# Fitting a helical minibinder to a DUF6471 protein

The chemical problem at this site is a mixed surface. Acidic and basic side chains sit among aromatic and aliphatic ones, so a binder has to cover the greasy parts without stranding a polar group or crowding like charges together. The target is a DUF6471 domain-containing protein from Burkholderiaceae, and the binder is a 74-residue minibinder. The structures and binding outcomes described here all come from computer prediction, and none has been measured.

Target sequence: MSARFQVKSTMTVDASWTRLASRAARVVLARQDMSYPQLAGELAKLGVPESARAVEAKVIRGTFRFSFFLQTLVASQAECPSRWVDVFSSPDTWEARATRVLAIELAGQPWLDWRMLSNRLEEIGVSIAVDSLQSQIDSGSFLTTLFLQCATVCHFDSILRFLDISSLNEAALAGSSIP

Starting binder: GRLERYVARFEIFEQRVAFYAFLRAAEGGDEAAARIARELYDRLMALLDEAERRGLVSSEEAEAQRDYLREKMN

Backbone model:
Amino acid sequence: MSARFQVKSTMTVDASWTRLASRAARVVLARQDMSYPQLAGELAKLGVPESARAVEAKVIRGTFRFSFFLQTLVASQAECPSRWVDVFSSPDTWEARATRVLAIELAGQPWLDWRMLSNRLEEIGVSIAVDSLQSQIDSGSFLTTLFLQCATVCHFDSILRFLDISSLNEAALAGSSIP
Amino acid sequence: GRLERYVARFEIFEQRVAFYAFLRAAEGGDEAAARIARELYDRLMALLDEAERRGLVSSEEAEAQRDYLREKMN
């Protein structure tokens, strides 16, 4: 019996992409000289109460939502792209902020629709149905790995603060060679 | 296959970034930048036509990109 992954609307997550998501968060923490207990304390001030142990596990696994990555940026007082600044100063849910950030980045290629984005993701081995892609982005529930995959196929220069382009291209090329 | 489509799309994107940079300089009155922007526009149109013909970019996306480029030049 072959290994079974969850079949329902769960998006397939590549180990290469989760490793990059973990690295991005760890780069942020390292630059801010922030420990996991300190991060957990700052997250609690933002209304996100999680133990230091749970926060560390989440960061290391790299399977966290993009909303959590944004919480990490704000909690650590990390610098962010100037075009994101208004997102953080508005009274929104973190999920709405995640949606707005991705929308800001996608606005650089305003001809893209959900079908075209889904097709680009397929080209790097990321299979996600158009309606699932739209639903995850509209609800702000998408994983950081999806943000990185979008950043790679749409060339968001904002991600280069956290990861080098060669690492993103390496993951994309590996995915594009999967039959 | 998938790799060829990814590479073609990346090449088109790089030329588009160059085009926008020279177009912005042309808006500032730089006549040489305006000539370069026109050359990059023509090259982009040719790249989009070639990618579409080879099946590396869908006709729908190629036309959407061409429409956007025409708008930027006008």
């Amino acid at each position: 019996m072959s290994a079974r992954f969850q079949v329902k609307s769960t998006m397939t997550v590549d180990a290469s992409w989760t490793r990059l998501a973990s690295r991005a968060a760890r780069v942020v923490l390292a630059r801010q000289d922030m420990s996991y207990p300190q991060l957990a304390g700052e997250l609690a001030k933002l209304g996100v109460p999680e133990s230091a142990r749970a926060v560390e596990a989440k960061v290391i696994r790299g399977t966290f939502r993009f909303s959590f990555f944004l919480q990490t940026l704000v909690a650590s007082q990390a610098e962010c792209p100037s075009r994101w600044v208004d997102v953080f100063s508005s009274p929104d849910t973190w999920e709405a902020r995640a949606t707005r950030v991705l929308a800001i980045e996608l606005a650089g290629q305003p001809w893209l629709d959900w079908r075209m984005l889904s097709n680009r993701l397929e080209e790097i081995g990321v299979s996600i149905a158009v309606d699932s892609l739209q639903s995850q982005i509209d609800s702000g529930s998408f994983l950081t790995t999806l943000f990185l995959q979008c950043a790679t196929v749409c060339h968001f220069d904002s991600i280069l603060r956290f990861l080098d382009i060669s690492s993103l291209n390496e993951a994309a090329l590996a995915g594009s060679s999967i039959p | 296959g998938r790799l060829e489509r990814y590479v073609a799309r990346f090449e088109i994107f790089e030329q588009r970034v160059a085009f926008y940079a020279f177009l912005r300089a042309a808006e500032g009155g730089d006549e040489a930048a305006a000539r370069i922007a026109r050359e990059l526009y023509d090259r982009l149109m040719a790249l989009l036509d070639e990618a579409e013909r080879r099946g590396l970019v869908s006709s729908e996306e190629a036309e959407a990109q061409r429409d956007y480029l025409r708008e930027k030049m006008n």

Every target residue mentioned has a number above 100, and all lower numbers belong to the binder. At the start, binder helix 1 runs past target Leu173, Glu123 and His155 to Trp111, while helix 3 covers Pro110, Trp111, Arg115, Met116 and Arg120. Each step makes one mutation in the running best, and only improvements are carried forward.

## 1. Lysine in place of Glu61

What this mutation does, basically, is cut predicted binding sharply. Glu61, on helix 3, lies against target Met116 and forms a salt bridge with Arg120. With lysine there, the binder has no reliable placement on the target. The likely cause is that an attraction to Arg120 has become a repulsion. Glu61 stays.

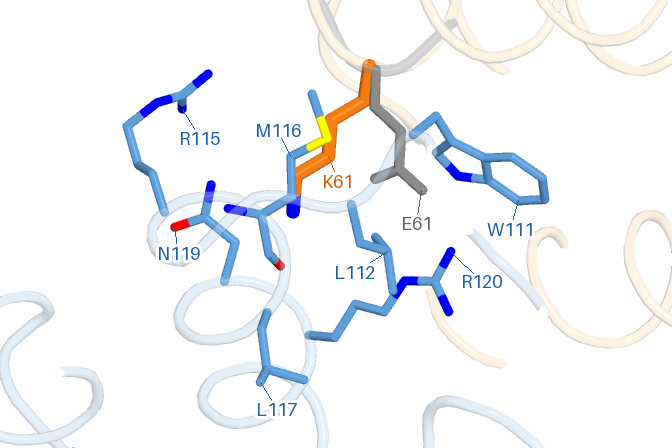
Lysine in place of Glu61, overlaid on the earlier pose near target Met116 and Arg120, with the old side chain gray, the new one orange and target residues blue. The close-ups each come from a single predicted structure, whose polar contacts are dashed; a bond that most other predictions lack is treated as absent in the text.

## 2. Histidine in place of Phe13

Here the His13 variant is assessed, and its predicted binding is stronger than that of the running best. Phe13, on helix 1, simply rests against target His155. Histidine keeps that contact and adds a hydrogen bond to the His155 backbone. A compact ring with polar nitrogens can do both jobs, which probably explains the gain. His13 is carried forward.

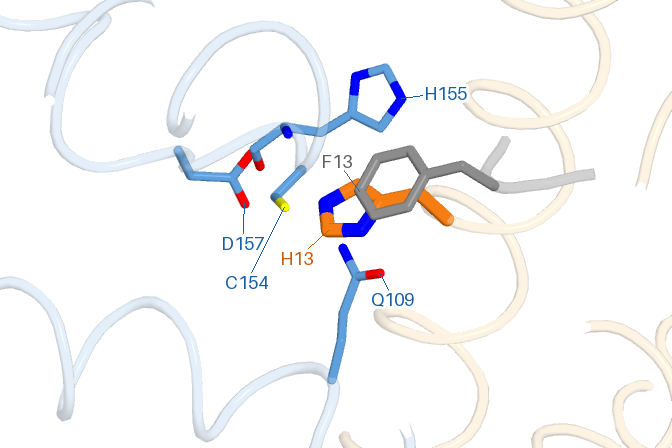
Histidine in place of Phe13, with target Cys154, His155 and Asp157.

## 3. Glutamate in place of Arg5

Under this mutation, computed affinity for the target goes down steeply. Arg5, on helix 1, only grazes target Glu123 in the running best, yet the glutamate variant cannot be placed with any confidence. Charges act without close packing, so an acid here plausibly repels Glu123. Arg5 is kept.

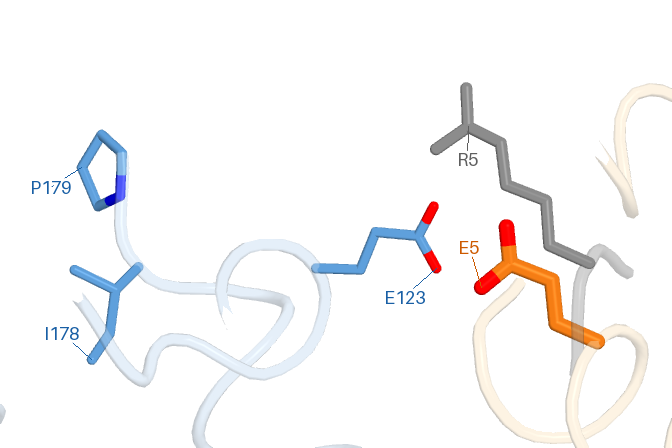
Glutamate in place of Arg5, with target Glu123, Ile178 and Pro179.

## 4. Valine in place of Ala64

When valine goes in, binding to the target is expected to weaken. Ala64, on helix 3, sets its methyl group against target Trp111, whereas the valine variant has no well-defined bound arrangement. A beta-branched side chain may be too wide for this spot, and it also suits a helix less well. Alanine remains.

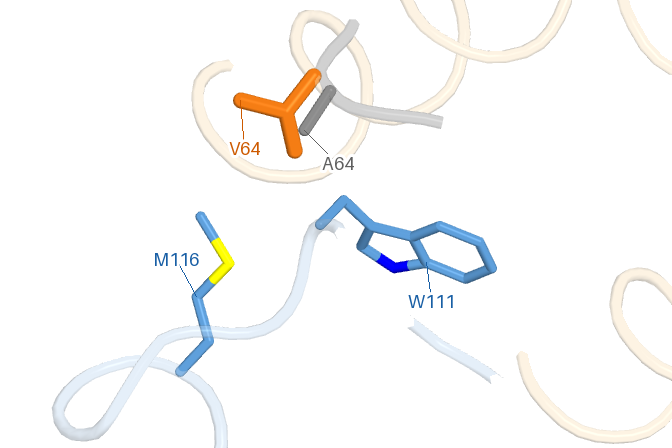
Valine in place of Ala64, with target Trp111 and Met116.

## 5. Proline in place of Arg2

Proline yields a binder predicted to grip the target far less firmly than the running best. Arg2, at the start of helix 1, touches target Ser176, and after the mutation no dependable pose emerges. Proline removes a long, positive side chain and also constrains the backbone, and this step cannot separate those effects. Arg2 stays.

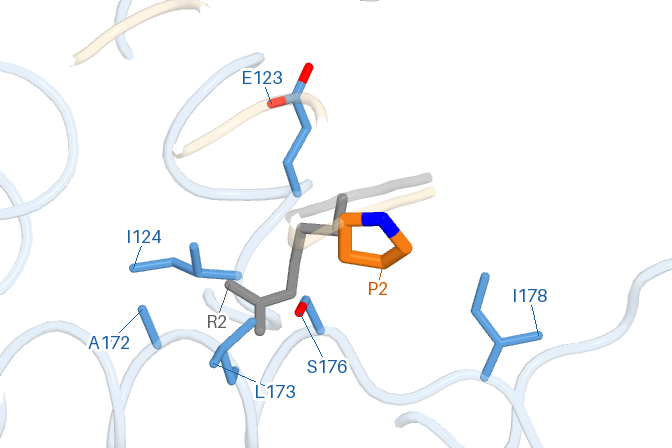
Proline in place of Arg2, with target Glu123, Leu173 and Ser176.

## 6. Leucine in place of Tyr6

What leucine does, basically, is give predicted binding a large boost. Tyr6, on helix 1, contacts target Thr152, His155 and Asn169, with a hydrogen bond to Asn169. Leucine trades all of that for hydrophobic contact with Leu173. Meanwhile, binder Arg2 gains packing against Ile124 and hydrogen bonds to the backbone of Glu123 and Gly175.

The smaller side chain may let this end of the helix settle more favorably, so part of the benefit could come through Arg2. Leu6 joins His13 in the running best.

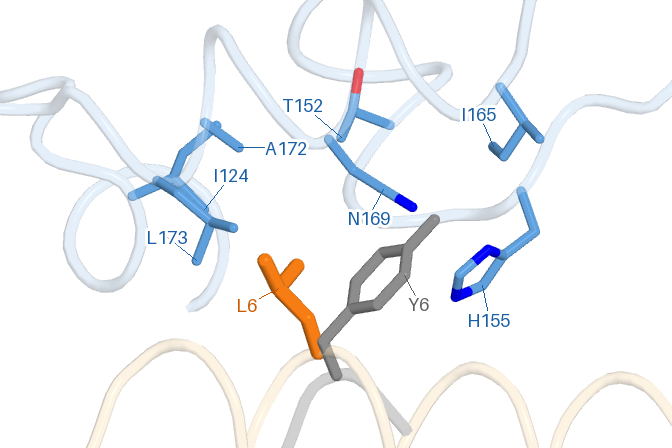
Leucine in place of Tyr6, with target Thr152, His155, Asn169 and Leu173.

## 7. Aspartate in place of Arg2

It is the Asp2 variant that is assessed here, and its modelled binding is much weaker than that of the running best. Arg2 now hydrogen-bonds to the backbone of target Glu123, Ala172 and Gly175, and lies along Ile124 and Leu173. Aspartate reaches only Ser176, with a hydrogen bond, and binder Leu6 loses Leu173.

A short carboxylate cannot donate hydrogen bonds to backbone carbonyls as arginine can, and new His155 contacts from binder Arg9 and Phe10 apparently do not compensate. Arg2 is retained.

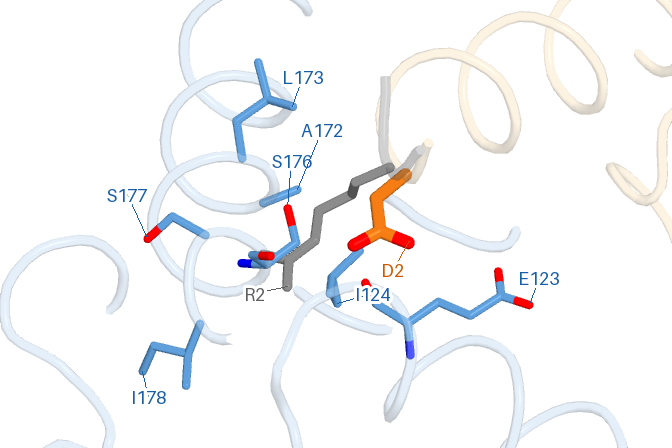
Aspartate in place of Arg2, with target Glu123, Ile124, Ala172 and Ser176.

## 8. Isoleucine in place of Ala64

Under this mutation, predicted affinity drops a long way. Isoleucine keeps alanine's contact with target Trp111 and adds Met116, but binder Glu60 loses Met116 and Arg16 loses Gln109. Together with the valine result, this suggests that branched bulk here disturbs the fit of the surrounding residues. Ala64 stays.

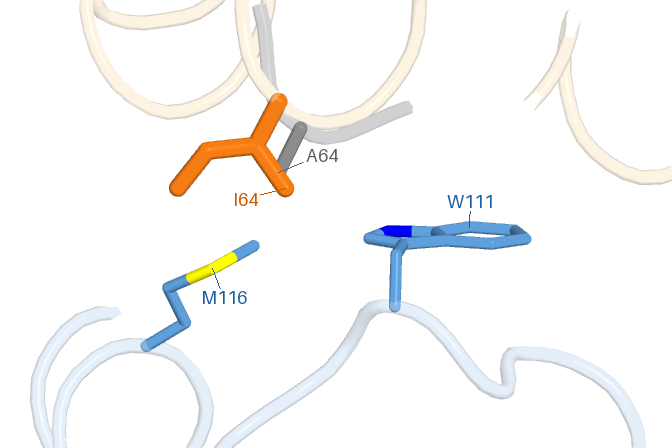
Isoleucine in place of Ala64, with target Trp111 and Met116.

## 9. Lysine in place of Arg16

When this mutation is applied, the hold on the target is expected to weaken greatly. Arg16, on helix 1, lies against target Gln109 and Trp111, while lysine keeps only Trp111. Binder Arg5 and Glu61 also lose touch with Glu123 and Leu112, respectively. Since the charge is unchanged, arginine's reach and flat guanidinium group are probably what count. Arg16 is kept.

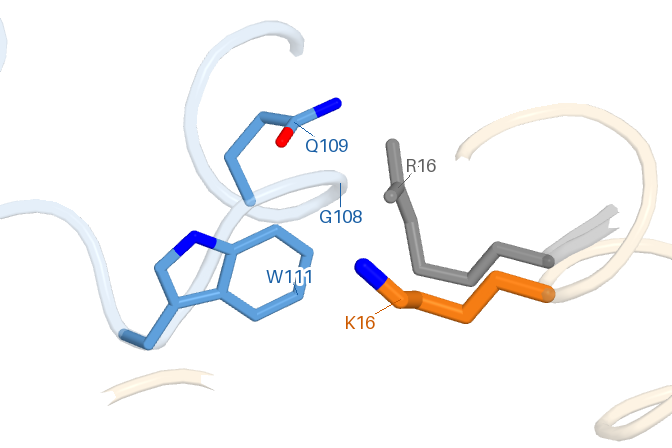
Lysine in place of Arg16, with target Gly108, Gln109 and Trp111.

## 10. Isoleucine in place of Glu60

Isoleucine yields a binder computed to grip about as firmly as the running best. Glu60, on helix 3, forms a salt bridge with target Arg115 and touches Met116, but also sits near the like-charged Asp113. Isoleucine merely brushes Met116. Losing an attraction and a repulsion together may roughly cancel out. With no clear gain, Glu60 remains.

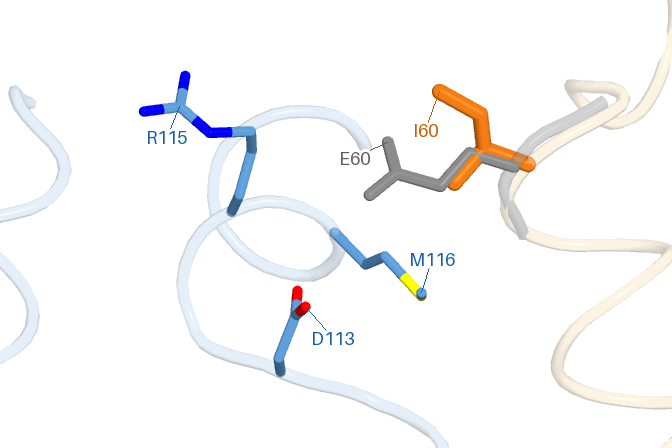
Isoleucine in place of Glu60, with target Asp113, Arg115 and Met116.

## 11. Tryptophan in place of His13

What tryptophan does, basically, is reduce predicted binding severely. In the running best, His13 just leans on target His155. Tryptophan also reaches Thr152, Leu160 and Ile165, and hydrogen-bonds to Asp157. However, the binder shifts, and its Arg2 loses Ile124 along with the backbone hydrogen bonds to Glu123 and Ala172. The big ring seems to win local contacts at the expense of the overall fit. His13 stays.

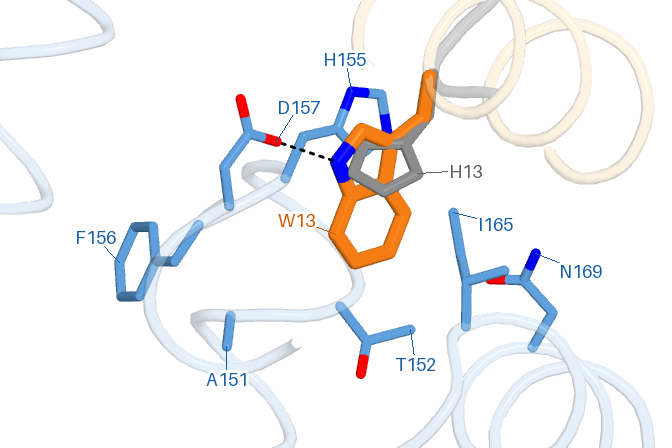
Tryptophan in place of His13, with the old binder overlaid on the new pose beside target Thr152, His155, Asp157 and Ile165.

## 12. Glutamine in place of Arg9

The variant assessed here carries Gln9, and its predicted binding is far weaker than that of the running best. Arg9, on helix 1, forms a salt bridge with target Glu123 and lies against Arg120 despite their shared charge. Glutamine loses the bridge and only skims Arg120 and His155. The bridge and packing appear to outweigh the repulsion, and Arg9 is retained.

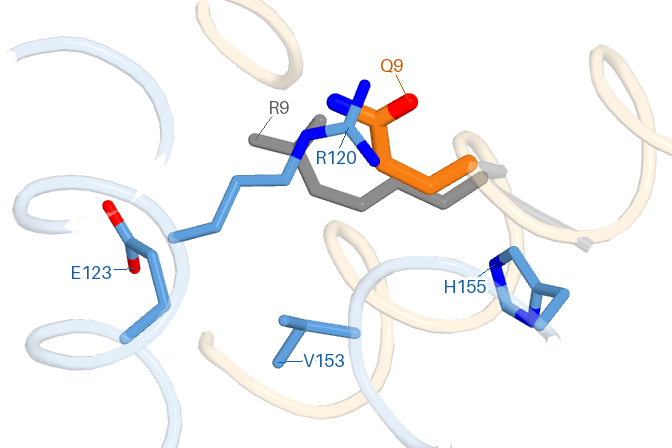
Glutamine in place of Arg9, with target Arg120, Glu123 and His155.

## 13. Arginine in place of Phe10

Under this mutation, computed affinity goes up. Phe10, on helix 1, touches only target His155. Arginine keeps that contact, makes side-chain and backbone hydrogen bonds with His155, reaches Ile165 and forms a salt bridge with Asp157. Binder His13 also picks up hydrogen bonds to Asp157 and the His155 backbone, although Leu6 loses Leu173.

This polar patch seems better served by a charged hydrogen-bond donor than by a plain ring. Arg10 is carried forward with Leu6 and His13.

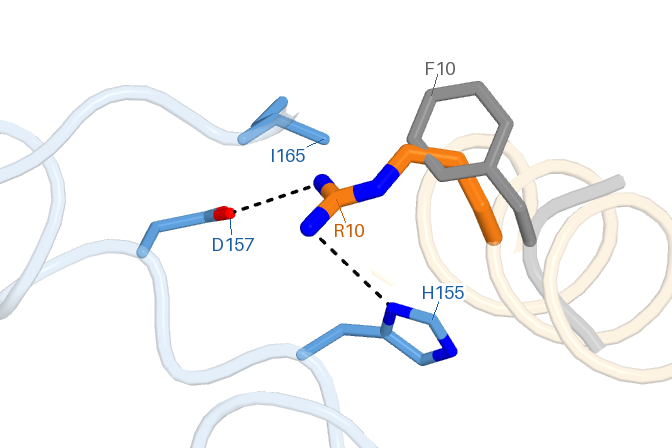
Arginine in place of Phe10, with target His155, Asp157 and Ile165.

## 14. Phenylalanine in place of Tyr20

When phenylalanine goes in, binding is predicted to persist about unchanged. Tyr20, on helix 1, touches target Gly108 and hydrogen-bonds to its backbone, whereas phenylalanine makes no lasting contact. A bond at the edge of an interface may be worth little because water can replace it. The running best keeps Tyr20.

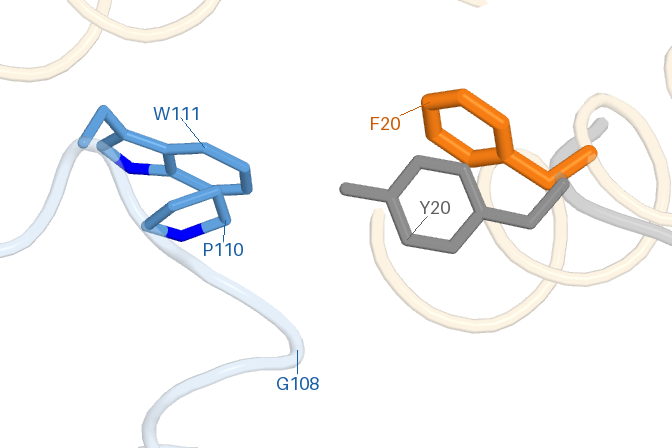
Phenylalanine in place of Tyr20, with target Gly108, Pro110 and Trp111.

## 15. Tyrosine in place of Glu60

Tyrosine yields a binder expected to grip less firmly than the running best. It gives up the salt bridge to target Arg115, lies against Arg115 and Met116, and hydrogen-bonds to Asp113. On binder helix 1, Arg10 loses Ile165, His13 loses packing against Asp157, and Tyr20 loses its bond to Gly108. Because isoleucine drops the same bridge at little cost, the bulky ring's effect on the wider fit is the likelier problem. Glu60 stays.

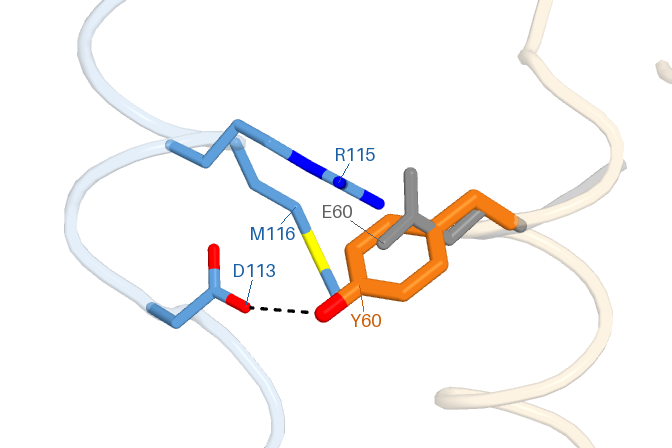
Tyrosine in place of Glu60, with target Asp113, Arg115 and Met116.

## 16. Leucine in place of Tyr68

What this mutation does, basically, is lower modelled binding. Tyr68, on helix 3, covers target Pro110 and Trp111, and leucine touches both too, so the local contacts do not explain the result. An aromatic face may suit those rings better. Farther away, binder His13 loses its hydrogen bonds to His155 and Asp157, which could also contribute. Tyr68 is kept.

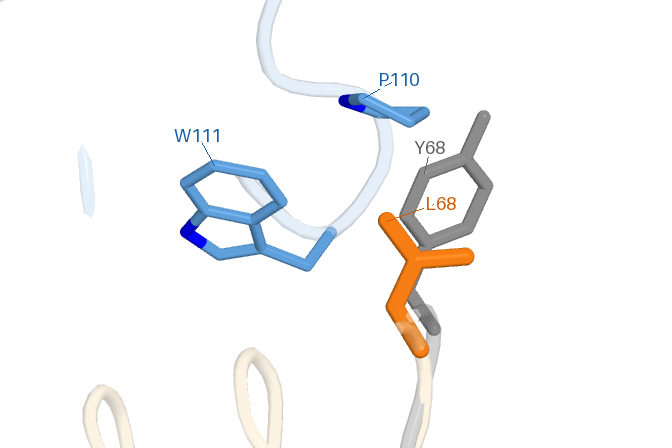
Leucine in place of Tyr68, with target Pro110 and Trp111.

## 17. Lysine in place of Arg16, with Arg10 present

Here Lys16 is assessed in the newer background, and predicted binding is again far weaker than that of the running best. As in step 9, lysine holds target Trp111 but loses Gln109. This time binder Tyr20 also leaves Gly108, and Glu60 comes close to the like-charged Asp113. A large penalty in both backgrounds supports a need for arginine's shape, and Arg16 remains.

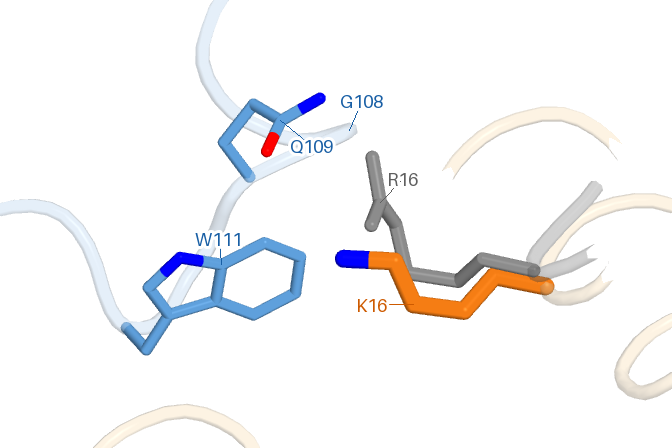
Lysine in place of Arg16 in the Arg10 binder, with target Gly108, Gln109 and Trp111.

## 18. Tyrosine in place of Arg5

Under this mutation, predicted affinity goes down. Where Arg5 hardly reaches target Glu123, tyrosine hydrogen-bonds to its backbone and lies against both Glu123 and Ile124. Binder Arg2, though, loses Ile124 and its backbone bonds to Glu123 and Ala172. Tyrosine appears to compete for a spot that Arg2 uses better. Arg5 stays.

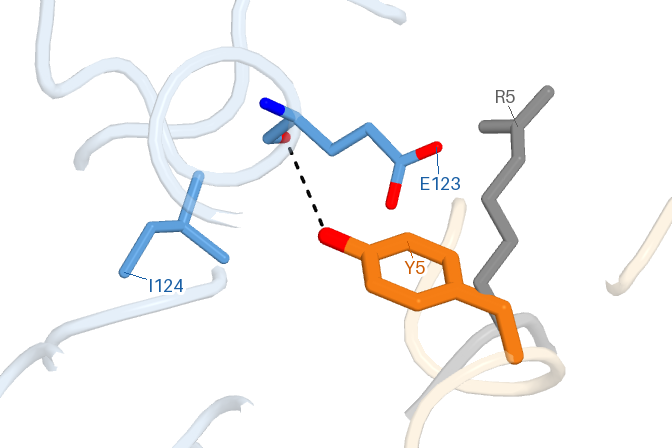
Tyrosine in place of Arg5, with target Glu123 and Ile124.

## What this target wants from a binder

The best design overall comes from step 13, with leucine in place of Tyr6, arginine in place of Phe10 and histidine in place of Phe13. Its predicted binding is far better than that of the starting binder, and its interface is modelled with confidence.

Final binder: GRLERLVARREIHEQRVAFYAFLRAAEGGDEAAARIARELYDRLMALLDEAERRGLVSSEEAEAQRDYLREKMN

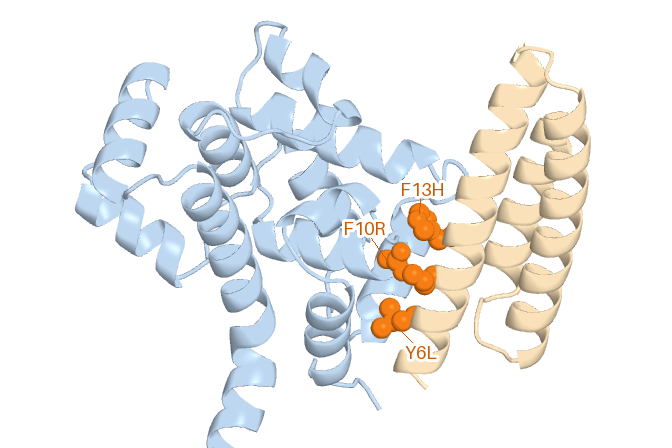
The whole final complex, with the target pale blue, the binder pale orange and the side chains that differ from the start as orange spheres.

On helix 1, the predictions favor arginine in several distinct roles. Arg2 bonds to the target backbone at Glu123 and Ala172, Arg9 pairs with Glu123, Arg10 pairs with Asp157, and Arg16 spans Gln109 and Trp111. Position 13 does best with a compact polar ring beside target His155 and Asp157. Leucine is favored over tyrosine at position 6, perhaps indirectly, since it has no steady target contact in the final model.

On helix 3, they favor an acid at position 61 facing target Arg120, a small side chain at 64 against Trp111, and an aromatic ring at 68 over Pro110 and Trp111. The salt bridge from binder Glu60 looks dispensable, as does the Tyr20 hydroxyl on helix 1.

The predictions disfavor reversing the charge at binder positions 2, 5 or 61, and likewise proline at 2, glutamine at 9 or lysine at 16. They also argue against branched residues at 64, tryptophan at 13 and tyrosine at 5 or 60. Several of those bulky side chains gain contacts of their own while other residues lose theirs, so a mutation is best judged by what happens across the whole interface.